Mutations in a minibinder against a Gilvimarinus response regulator

The target is a response regulator from Gilvimarinus.

Target sequence: MMSKETILLVEDNADDAELALLSLKHISGDYHIQLVTDGEQALEYLYAQGRYASRPIEQKPALVLLDINLPHGNGLSVLQRMRASAEHHQTPVLILTTSDELTDLVQTRQLGANSYLQKTVDFRHFTSRLHQELNHWLARAS

Starting binder sequence: DEEEEEEEEEEERREREEIKEIKQEIRELVWELMDDFDPEEVLEIAKEIKSAAENKNAYKEFKKFLERLLREARRERQ

Here is the predicted structure of the unmutated complex.
Amino acid sequence: MMSKETILLVEDNADDAELALLSLKHISGDYHIQLVTDGEQALEYLYAQGRYASRPIEQKPALVLLDINLPHGNGLSVLQRMRASAEHHQTPVLILTTSDELTDLVQTRQLGANSYLQKTVDFRHFTSRLHQELNHWLARAS
Amino acid sequence: DEEEEEEEEEEERREREEIKEIKQEIRELVWELMDDFDPEEVLEIAKEIKSAAENKNAYKEFKKFLERLLREARRERQ
């Protein structure tokens, strides 16, 4: 019970969130998946503020799945805040995006993302890539 | 003839899917290159790929080029 680590999913689109949750089904017995729908909620959860002020320290995210295509364009600012803070400086961040532009990919790496997953590929490919990245980064985060 | 046109359309569809797959592999390689190269260098490579690669063979050659760069960088690091 207390040993379950949390994965924070930041996604405003309900259909994309549902697909991501389906892709994560294989680990939902081992991890708690917390969904938030914008950058403000993500920061509140990450730093136990606002609506998440009572979040126990044990539920601090071990990994963040971050859609950068959030309302108001604040997805990348979440990443920037995490990398500037001692608390989440090294927390793995996997970027989810619809962009296929290589320049966007370079920008996300420069800001400190650990991985970059394209949502526009088919579900099997997305799921396979997500599982590969989760296995890698969750082993390192523990 | 209608059968020949259907075959040409299927081949074009197949090639588009192959190009999509190669493009995804290129993105993954570009991501990995940033372990060994400055982001500005990688950005210039990315711009060159975008401007020059217009068919499956061009994308395959860029993929091979990136794979060689990554192997050489990793070998020198050891």

All structures and mutational effects here are computed predictions, not measurements.

1. The starting binder is the first template, the design on which mutants are built and against which they are compared. Glutamine 24 and arginine 27, in helix 1, both change to asparagine, and leucine 43, in helix 2, to glutamate. Gln24 rests on target His125, Arg27 lies against target Leu102 and Leu105 and hydrogen-bonds to Gln118, and Leu43 covers target Thr103 and Val106. The mutant's predicted affinity is lower than the template's. Asn24 and Glu43 hydrogen-bond to target His125 and Thr103, respectively, but Asn27 lacks the Gln118 bond. Placing a charge against the nonpolar Val106 may be costly.

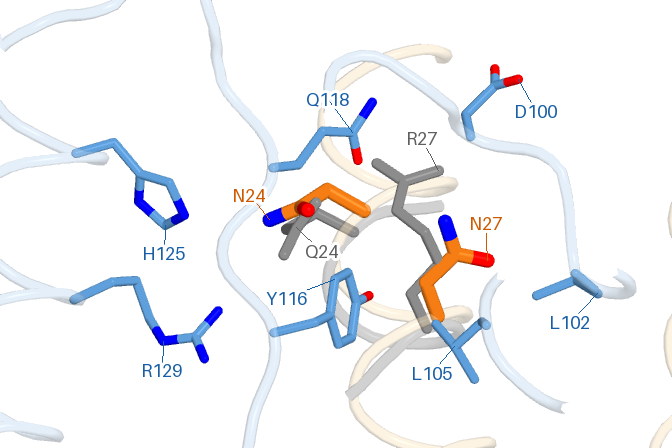
Arginine 27 and glutamine 24 to asparagine, with old side chains gray, new ones orange and target residues, including Leu102, Gln118 and His125, blue. In every panel, a dashed line is a polar contact in that particular model; the text counts only contacts that most of the models share.

2. Helix 1 takes tryptophan 31 to alanine and methionine 34 to valine. Trp31 spreads over target Leu105, Arg109 and Ala113 through Tyr116, with hydrogen bonds to Arg109 and the Asn114 backbone, while Met34 touches target Val106 and Arg109. What these mutations do to predicted binding is weaken it greatly. The binder cannot be placed reliably, plausibly because the smaller side chains remove much of its nonpolar contact surface.

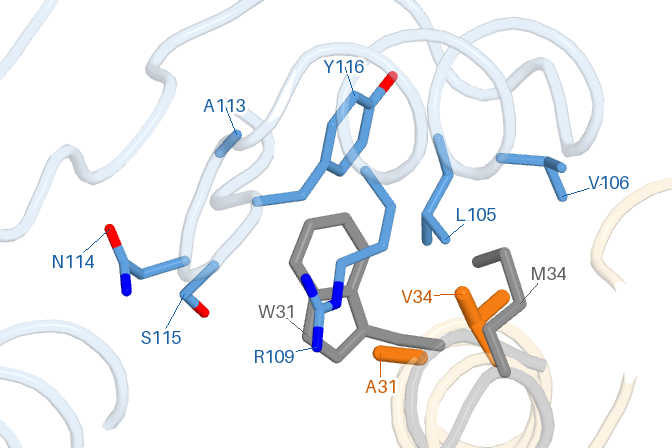
Tryptophan 31 to alanine and methionine 34 to valine, with target Leu105, Val106, Arg109 and Tyr116.

3. Arginine 27 changes to lysine and leucine 43 to alanine, altering the residues over target Leu102 and Val106. Following these mutations, the binder is expected to bind more weakly. Lys27 keeps arginine's partners and adds a salt bridge to target Asp100 and a bond to the Ser99 backbone, but Ala43 only grazes target Val106, and Val30 leaves target Leu105. The lost packing probably outweighs the polar gains.

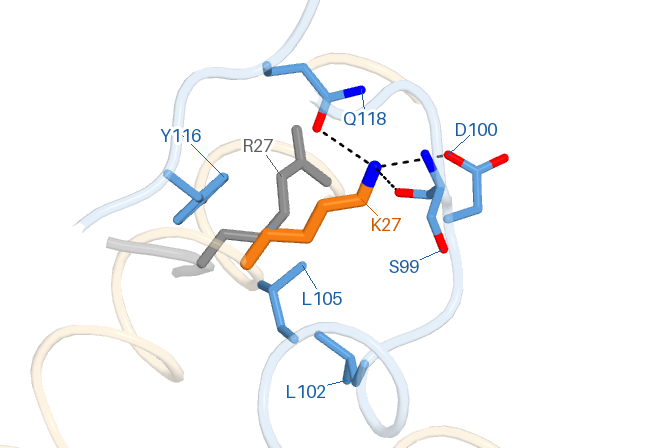
Arginine 27 to lysine, with target Ser99, Asp100, Leu102 and Gln118.

4. Arginine 27, the partner of target Gln118, changes to glutamine, and asparagine 57, in helix 3 with no stable target contact, to arginine. Modelled affinity seems about the same, and the template is retained. Gln27 still lies on target Leu102 and Leu105 but lacks the Gln118 bond. A new salt bridge from binder Lys23 to target Asp100 may compensate, while Arg57 stays unengaged.

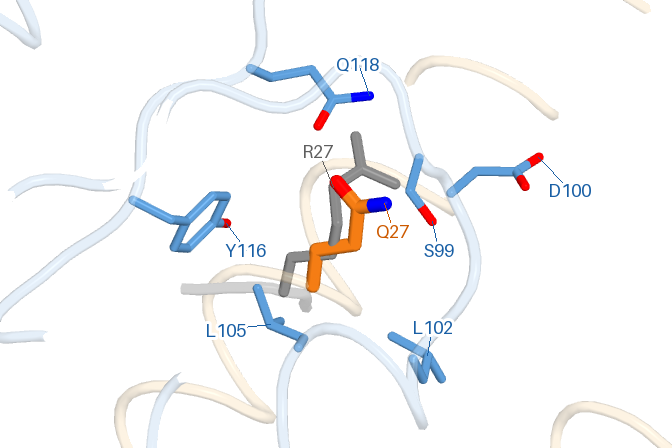
Arginine 27 to glutamine, with target Asp100, Leu102, Leu105 and Gln118.

5. Glutamate 28 in helix 1 changes to glutamine, and lysine 50 in helix 2 to alanine. The original residues form salt bridges with target Arg129 and Glu101, respectively. The predicted effect is to weaken binding. Gln28 holds Arg129 by a hydrogen bond, and Ala50 has no lasting contact. Losing the charge pairs is the likely cause, though their shares cannot be separated.

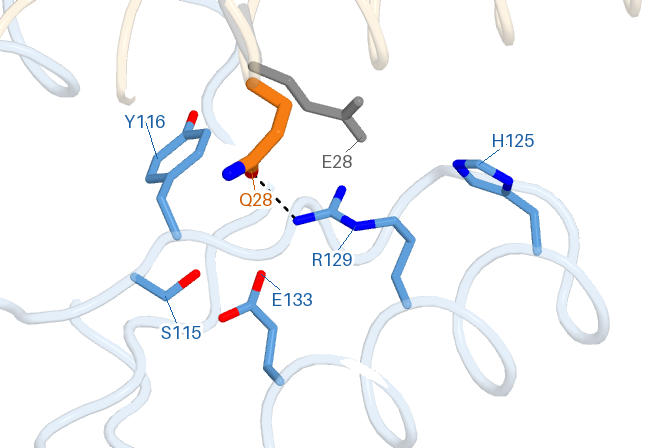
Glutamate 28 to glutamine, with target Tyr116, His125 and Arg129.

6. Arginine 27, on target Leu102 and Leu105, changes to isoleucine, and glutamate 28, paired with target Arg129, to arginine. The binder is predicted to bind about as strongly as before, and neither mutation is kept. Ile27 contacts target Ser99, Leu102, Tyr116 and Gln118, while Arg28 just brushes Tyr116. Either the new packing offsets the lost salt bridge, or that bridge contributes little.

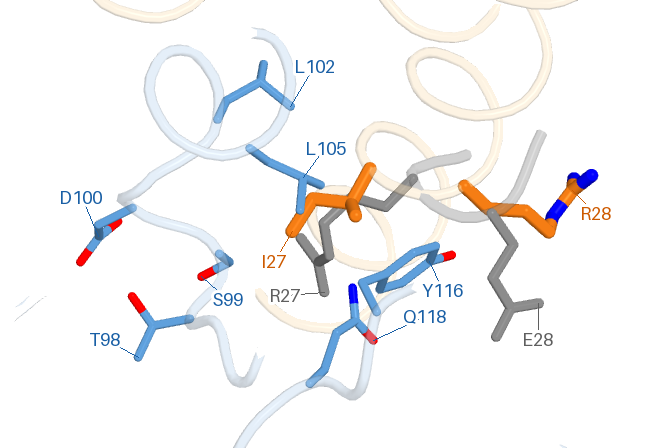
Arginine 27 to isoleucine and glutamate 28 to arginine, with target Ser99, Leu102, Tyr116 and Gln118.

7. Arginine 27 to isoleucine now accompanies tryptophan 31 to proline, replacing residues that both touch target Leu105. The mutant's computed affinity is far lower than the template's, and no dependable complex emerges. Since Ile27 is tolerated in mutant 6, suspicion falls on proline, which removes the indole ring and tends to break helices.

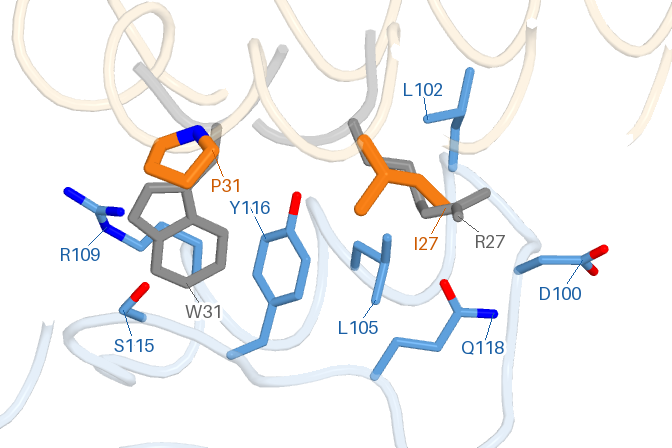
Tryptophan 31 to proline and arginine 27 to isoleucine, with target Leu102, Leu105, Arg109 and Tyr116.

8. Arginine 27, beside target Leu102 and Gln118, changes to glutamine, and leucine 43, on target Thr103 and Val106, to methionine. What this pair does to predicted binding is strengthen it, and the mutant becomes the template. Both new residues keep their predecessors' contacts, including the Gln118 bond, and binder Lys23 again pairs with target Asp100. Mutant 4 carries Gln27 without a gain, so the flexible methionine may fit its site better, alone or in concert with glutamine.

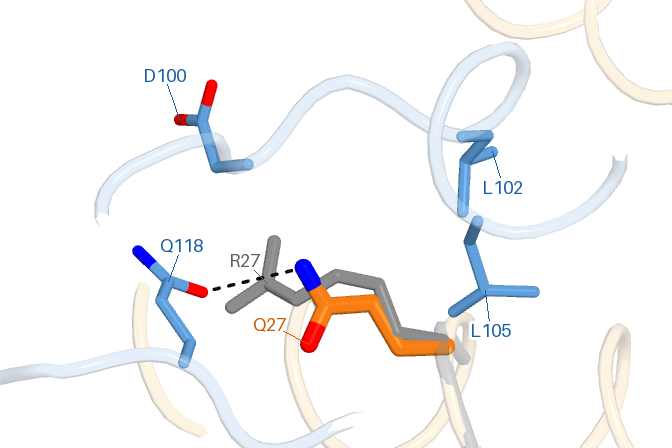
Arginine 27 to glutamine, with target Asp100, Leu102, Leu105 and Gln118.

9. Glutamate 21 in helix 1 changes to arginine, proline 39 in helix 2 to threonine, and glutamate 54 in a loop to lysine. Only Pro39 has a steady target contact, with Gln110. Following these mutations, the binder is expected to bind more strongly, and all three enter the template. Thr39 adds a hydrogen bond to Gln110, which proline's side chain cannot make. Arg21 and Lys54 find no stable partners, but making an acidic binder less negative could also contribute.

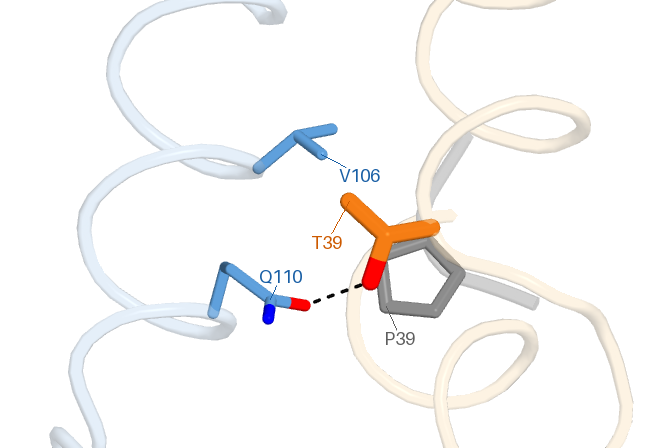
Proline 39 to threonine, with target Val106 and Gln110.

10. Glutamine 24, now hydrogen-bonded to target His125, changes to asparagine, and threonine 39, bonded to target Gln110, to serine. Predicted affinity appears about equal, so the template stands. Ser39 preserves the Gln110 bond, suggesting that either hydroxyl serves. Asn24 leaves His125, perhaps offset by new backbone-mediated bonds linking binder Gln27 to target Ser99 and binder Glu28 to target Tyr116.

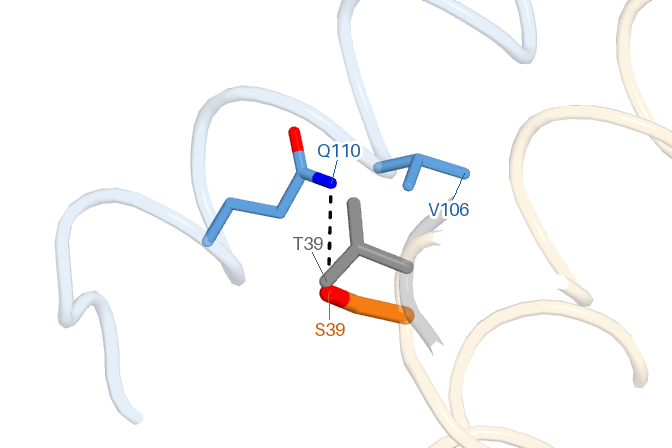
Threonine 39 to serine, with target Val106 and Gln110.

11. Methionine 34, on target Val106 and Arg109, changes to isoleucine, and aspartate 35, salt-bridged to that arginine, to leucine. The computed effect is to weaken binding sharply. Both new residues still touch Arg109, but the salt bridge disappears, as does the bond from Gln27 to target Gln118. An arginine deprived of its countercharge and a β-branched residue in the helix may both be unfavorable.

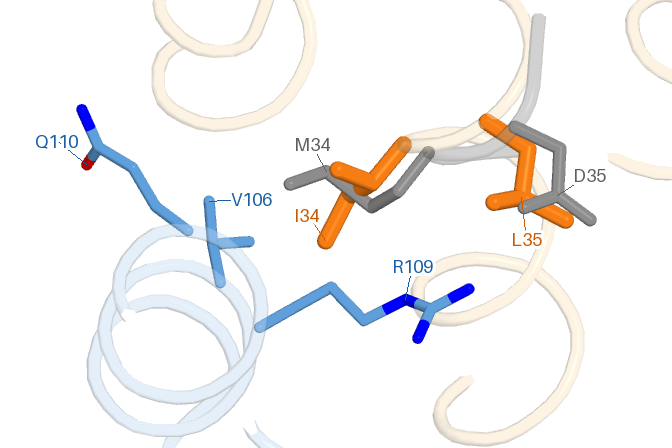
Methionine 34 to isoleucine and aspartate 35 to leucine, with target Val106, Arg109 and Gln110.

12. In helix 2, lysine 47, which skims target Thr103, changes to proline, and lysine 50, paired with target Glu101, to glutamine. The binder is then modelled to bind far more weakly. Gln50 trades the salt bridge for contact with target Leu102, Pro47 has no steady partner, and binder Ala46 and Ile49 lose target Thr103 and Leu102. Proline probably distorts the helix, compounding the lost charge pair.

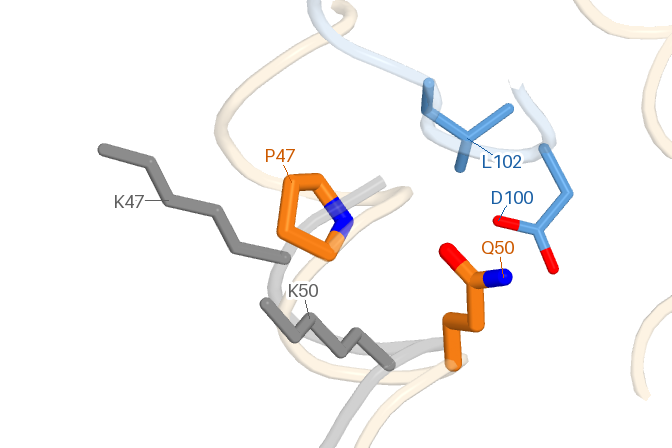
Lysine 50 to glutamine and lysine 47 to proline, with target Asp100 and Leu102 and the old binder superimposed on the new pose.

13. Methionine 34 changes to valine and methionine 43 to glutamate. Both methionines touch target Val106, from different helices. The mutant's predicted affinity is far below the template's. Its placement is uncertain, but shortening one nonpolar neighbor of Val106 and charging the other plausibly spoils that patch.

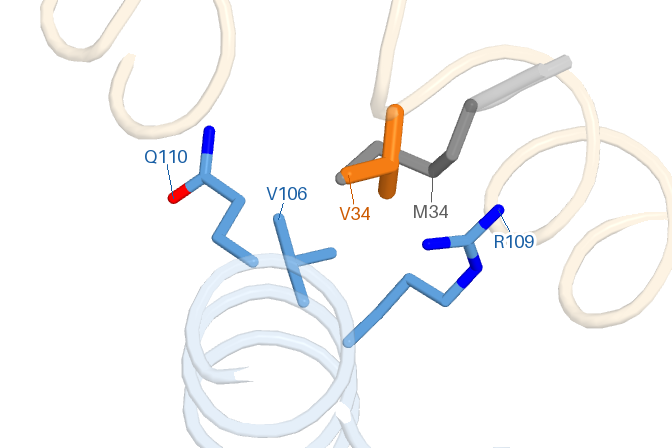
Methionine 34 to valine, with target Val106, Arg109 and Gln110.

14. Methionine 34 to valine is combined with arginine 14 to glutamate and glutamate 28 to alanine. Arg14 has no regular target contact, whereas Glu28 pairs with target Arg129. What the three do to predicted binding is weaken it. Val34 keeps methionine's contacts with target Val106 and Arg109, but the Arg129 bridge and the bond from Gln27 to target Gln118 are gone. These losses and valine's shorter reach could each contribute.

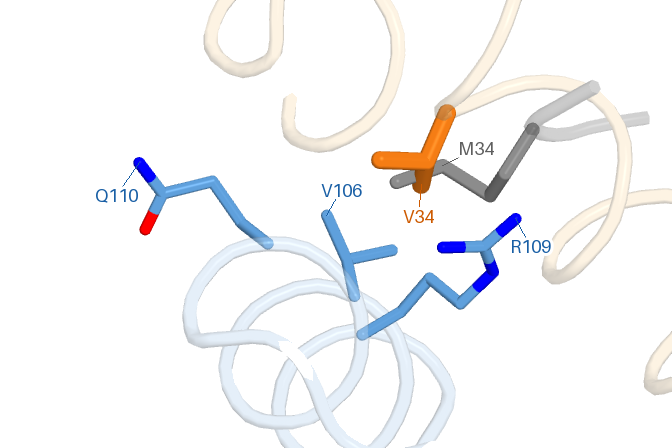
Methionine 34 to valine, beside target Val106, Arg109 and Gln110.

15. Lysine 23, paired with target Asp100, changes to arginine, and methionine 34, on target Val106 and Arg109, to tyrosine. Following these mutations, the binder is expected to bind much more weakly. No trustworthy arrangement is found. Arginine conserves the charge, so the likelier problem is a rigid aromatic ring in a site that accommodates a flexible chain.

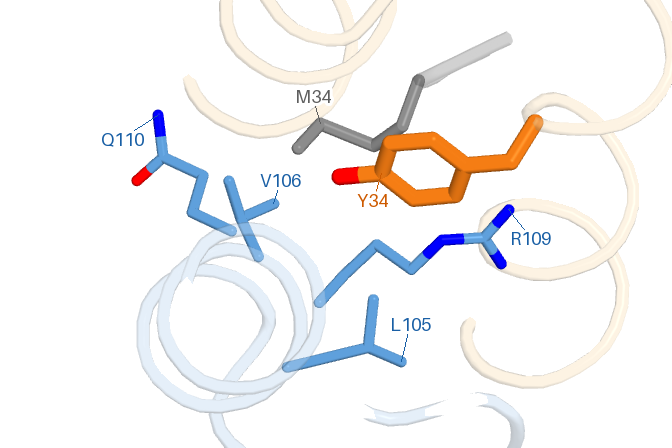
Methionine 34 to tyrosine, with target Leu105, Val106, Arg109 and Gln110.

16. Valine 30 and tryptophan 31 both change to leucine, and alanine 53 to histidine. Val30 touches target Leu102 and Leu105, Trp31 spans the target surface between Leu105 and Tyr116, and Ala53 sits unengaged in a loop. Computed affinity is far lower than the template's, and the binder's position is unresolved. As with alanine and proline, leucine probably cannot replace the broad ring at position 31, although the other mutations may add to the loss.

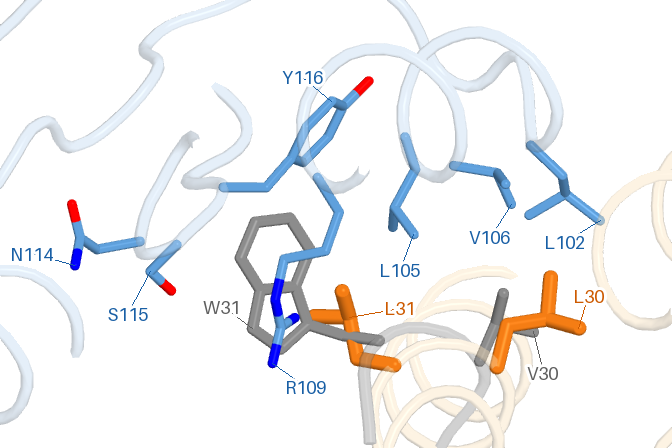
Tryptophan 31 and valine 30 to leucine, with target Leu102, Leu105, Arg109 and Tyr116.

17. In helix 1, lysine 20, which lacks a stable partner, changes to glutamine, and glutamine 24, on target His125, to glutamate. The predicted effect is to strengthen binding, and this mutant becomes the template. Gln20 hydrogen-bonds to target Gln118 and touches Thr120, while Glu24 keeps His125 and forms a salt bridge with target Arg129. Binder Arg21 also settles against His125. The wider polar network probably explains the gain, though neither mutation is tested alone.

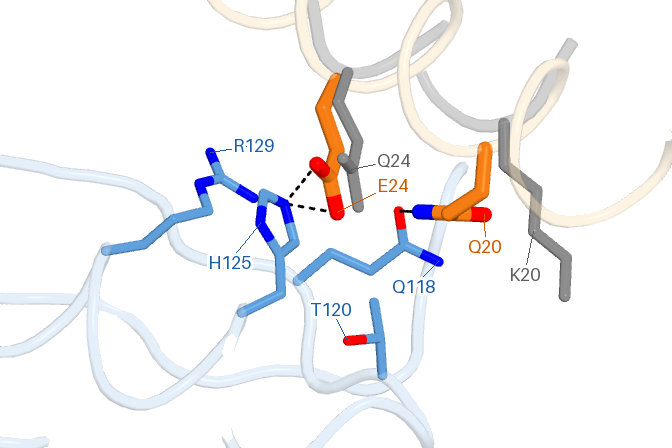
Glutamine 24 to glutamate and lysine 20 to glutamine, with target Gln118, Thr120, His125 and Arg129.

18. Glutamate 2 changes to leucine, methionine 34 to valine, and alanine 53 to tryptophan. Only Met34 steadily engages the target, now at Val106, Arg109 and Gln110. The resulting binder is predicted to bind far more weakly. Val34 loses Val106, Trp53 makes glancing contact with target Asp100, and Leu2 stays free. Thinner packing may contribute, but the contacts do not explain so large a drop.

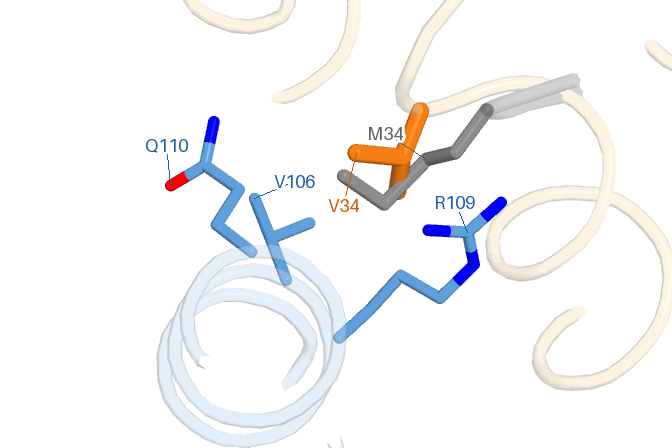
Methionine 34 to valine, shown with target Val106, Arg109 and Gln110.

19. Lysine 23, salt-bridged to target Asp100, changes to glycine, and methionine 34, on target Val106, Arg109 and Gln110, to valine. The mutant's modelled affinity is lower than the template's. Gly23 loses Asp100, Val34 retains only Arg109, and binder Gln20 no longer bonds to target Gln118. Both smaller residues probably cost contact, and glycine may also loosen helix 1.

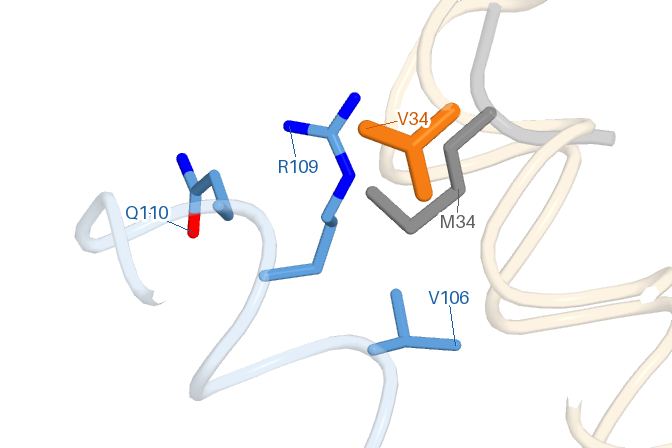
Methionine 34 to valine, near target Val106, Arg109 and Gln110.

The best design overall is mutant 17, predicted to bind far more strongly than the starting binder, with a confidently modelled interface. It carries lysine 20 to glutamine, glutamate 21 to arginine, glutamine 24 to glutamate, arginine 27 to glutamine, proline 39 to threonine, leucine 43 to methionine and glutamate 54 to lysine.

Final binder sequence: DEEEEEEEEEEERREREEIQRIKEEIQELVWELMDDFDTEEVMEIAKEIKSAAKNKNAYKEFKKFLERLLREARRERQ

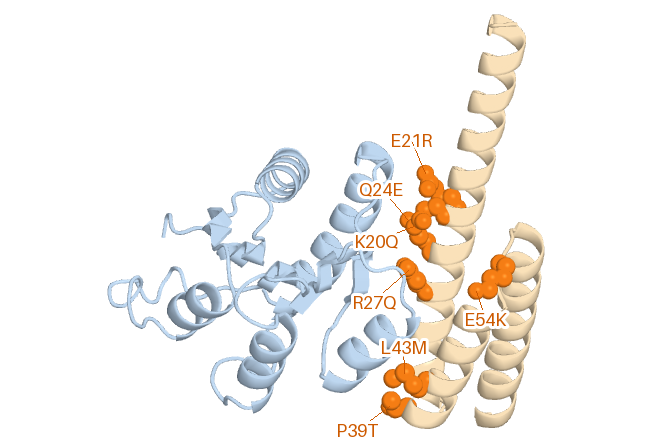
The whole final complex, with the target pale blue, the binder pale orange and side chains that differ from the start as orange spheres.

The predictions favor a nonpolar center over target Leu102, Leu105 and Val106. On the binder, this means a broad aromatic ring at Trp31 and flexible chains at Met34 and Met43, supported by Ile26, Val30, Ala46 and Ile49. Every mutant that replaces Trp31 or Met34 fares worse, although each also carries other mutations. Position 27 is more permissive, with glutamine in the best design.

Around that center, the predictions favor complementary polar residues: binder Lys23 and Lys50 opposite target Asp100 and Glu101, binder Asp35 opposite target Arg109, and binder Glu24 and Glu28 near target Arg129. In the final complex, binder Arg21 also pairs with target Asp122. Amides at binder positions 20 and 27 suit target Gln118, and a small hydroxyl residue at 39 suits target Gln110. The predictions disfavor smaller residues at 31, β-branched or aromatic residues at 34, glutamate or alanine at 43, loss of charge at 35 or 50, and proline within either contacting helix.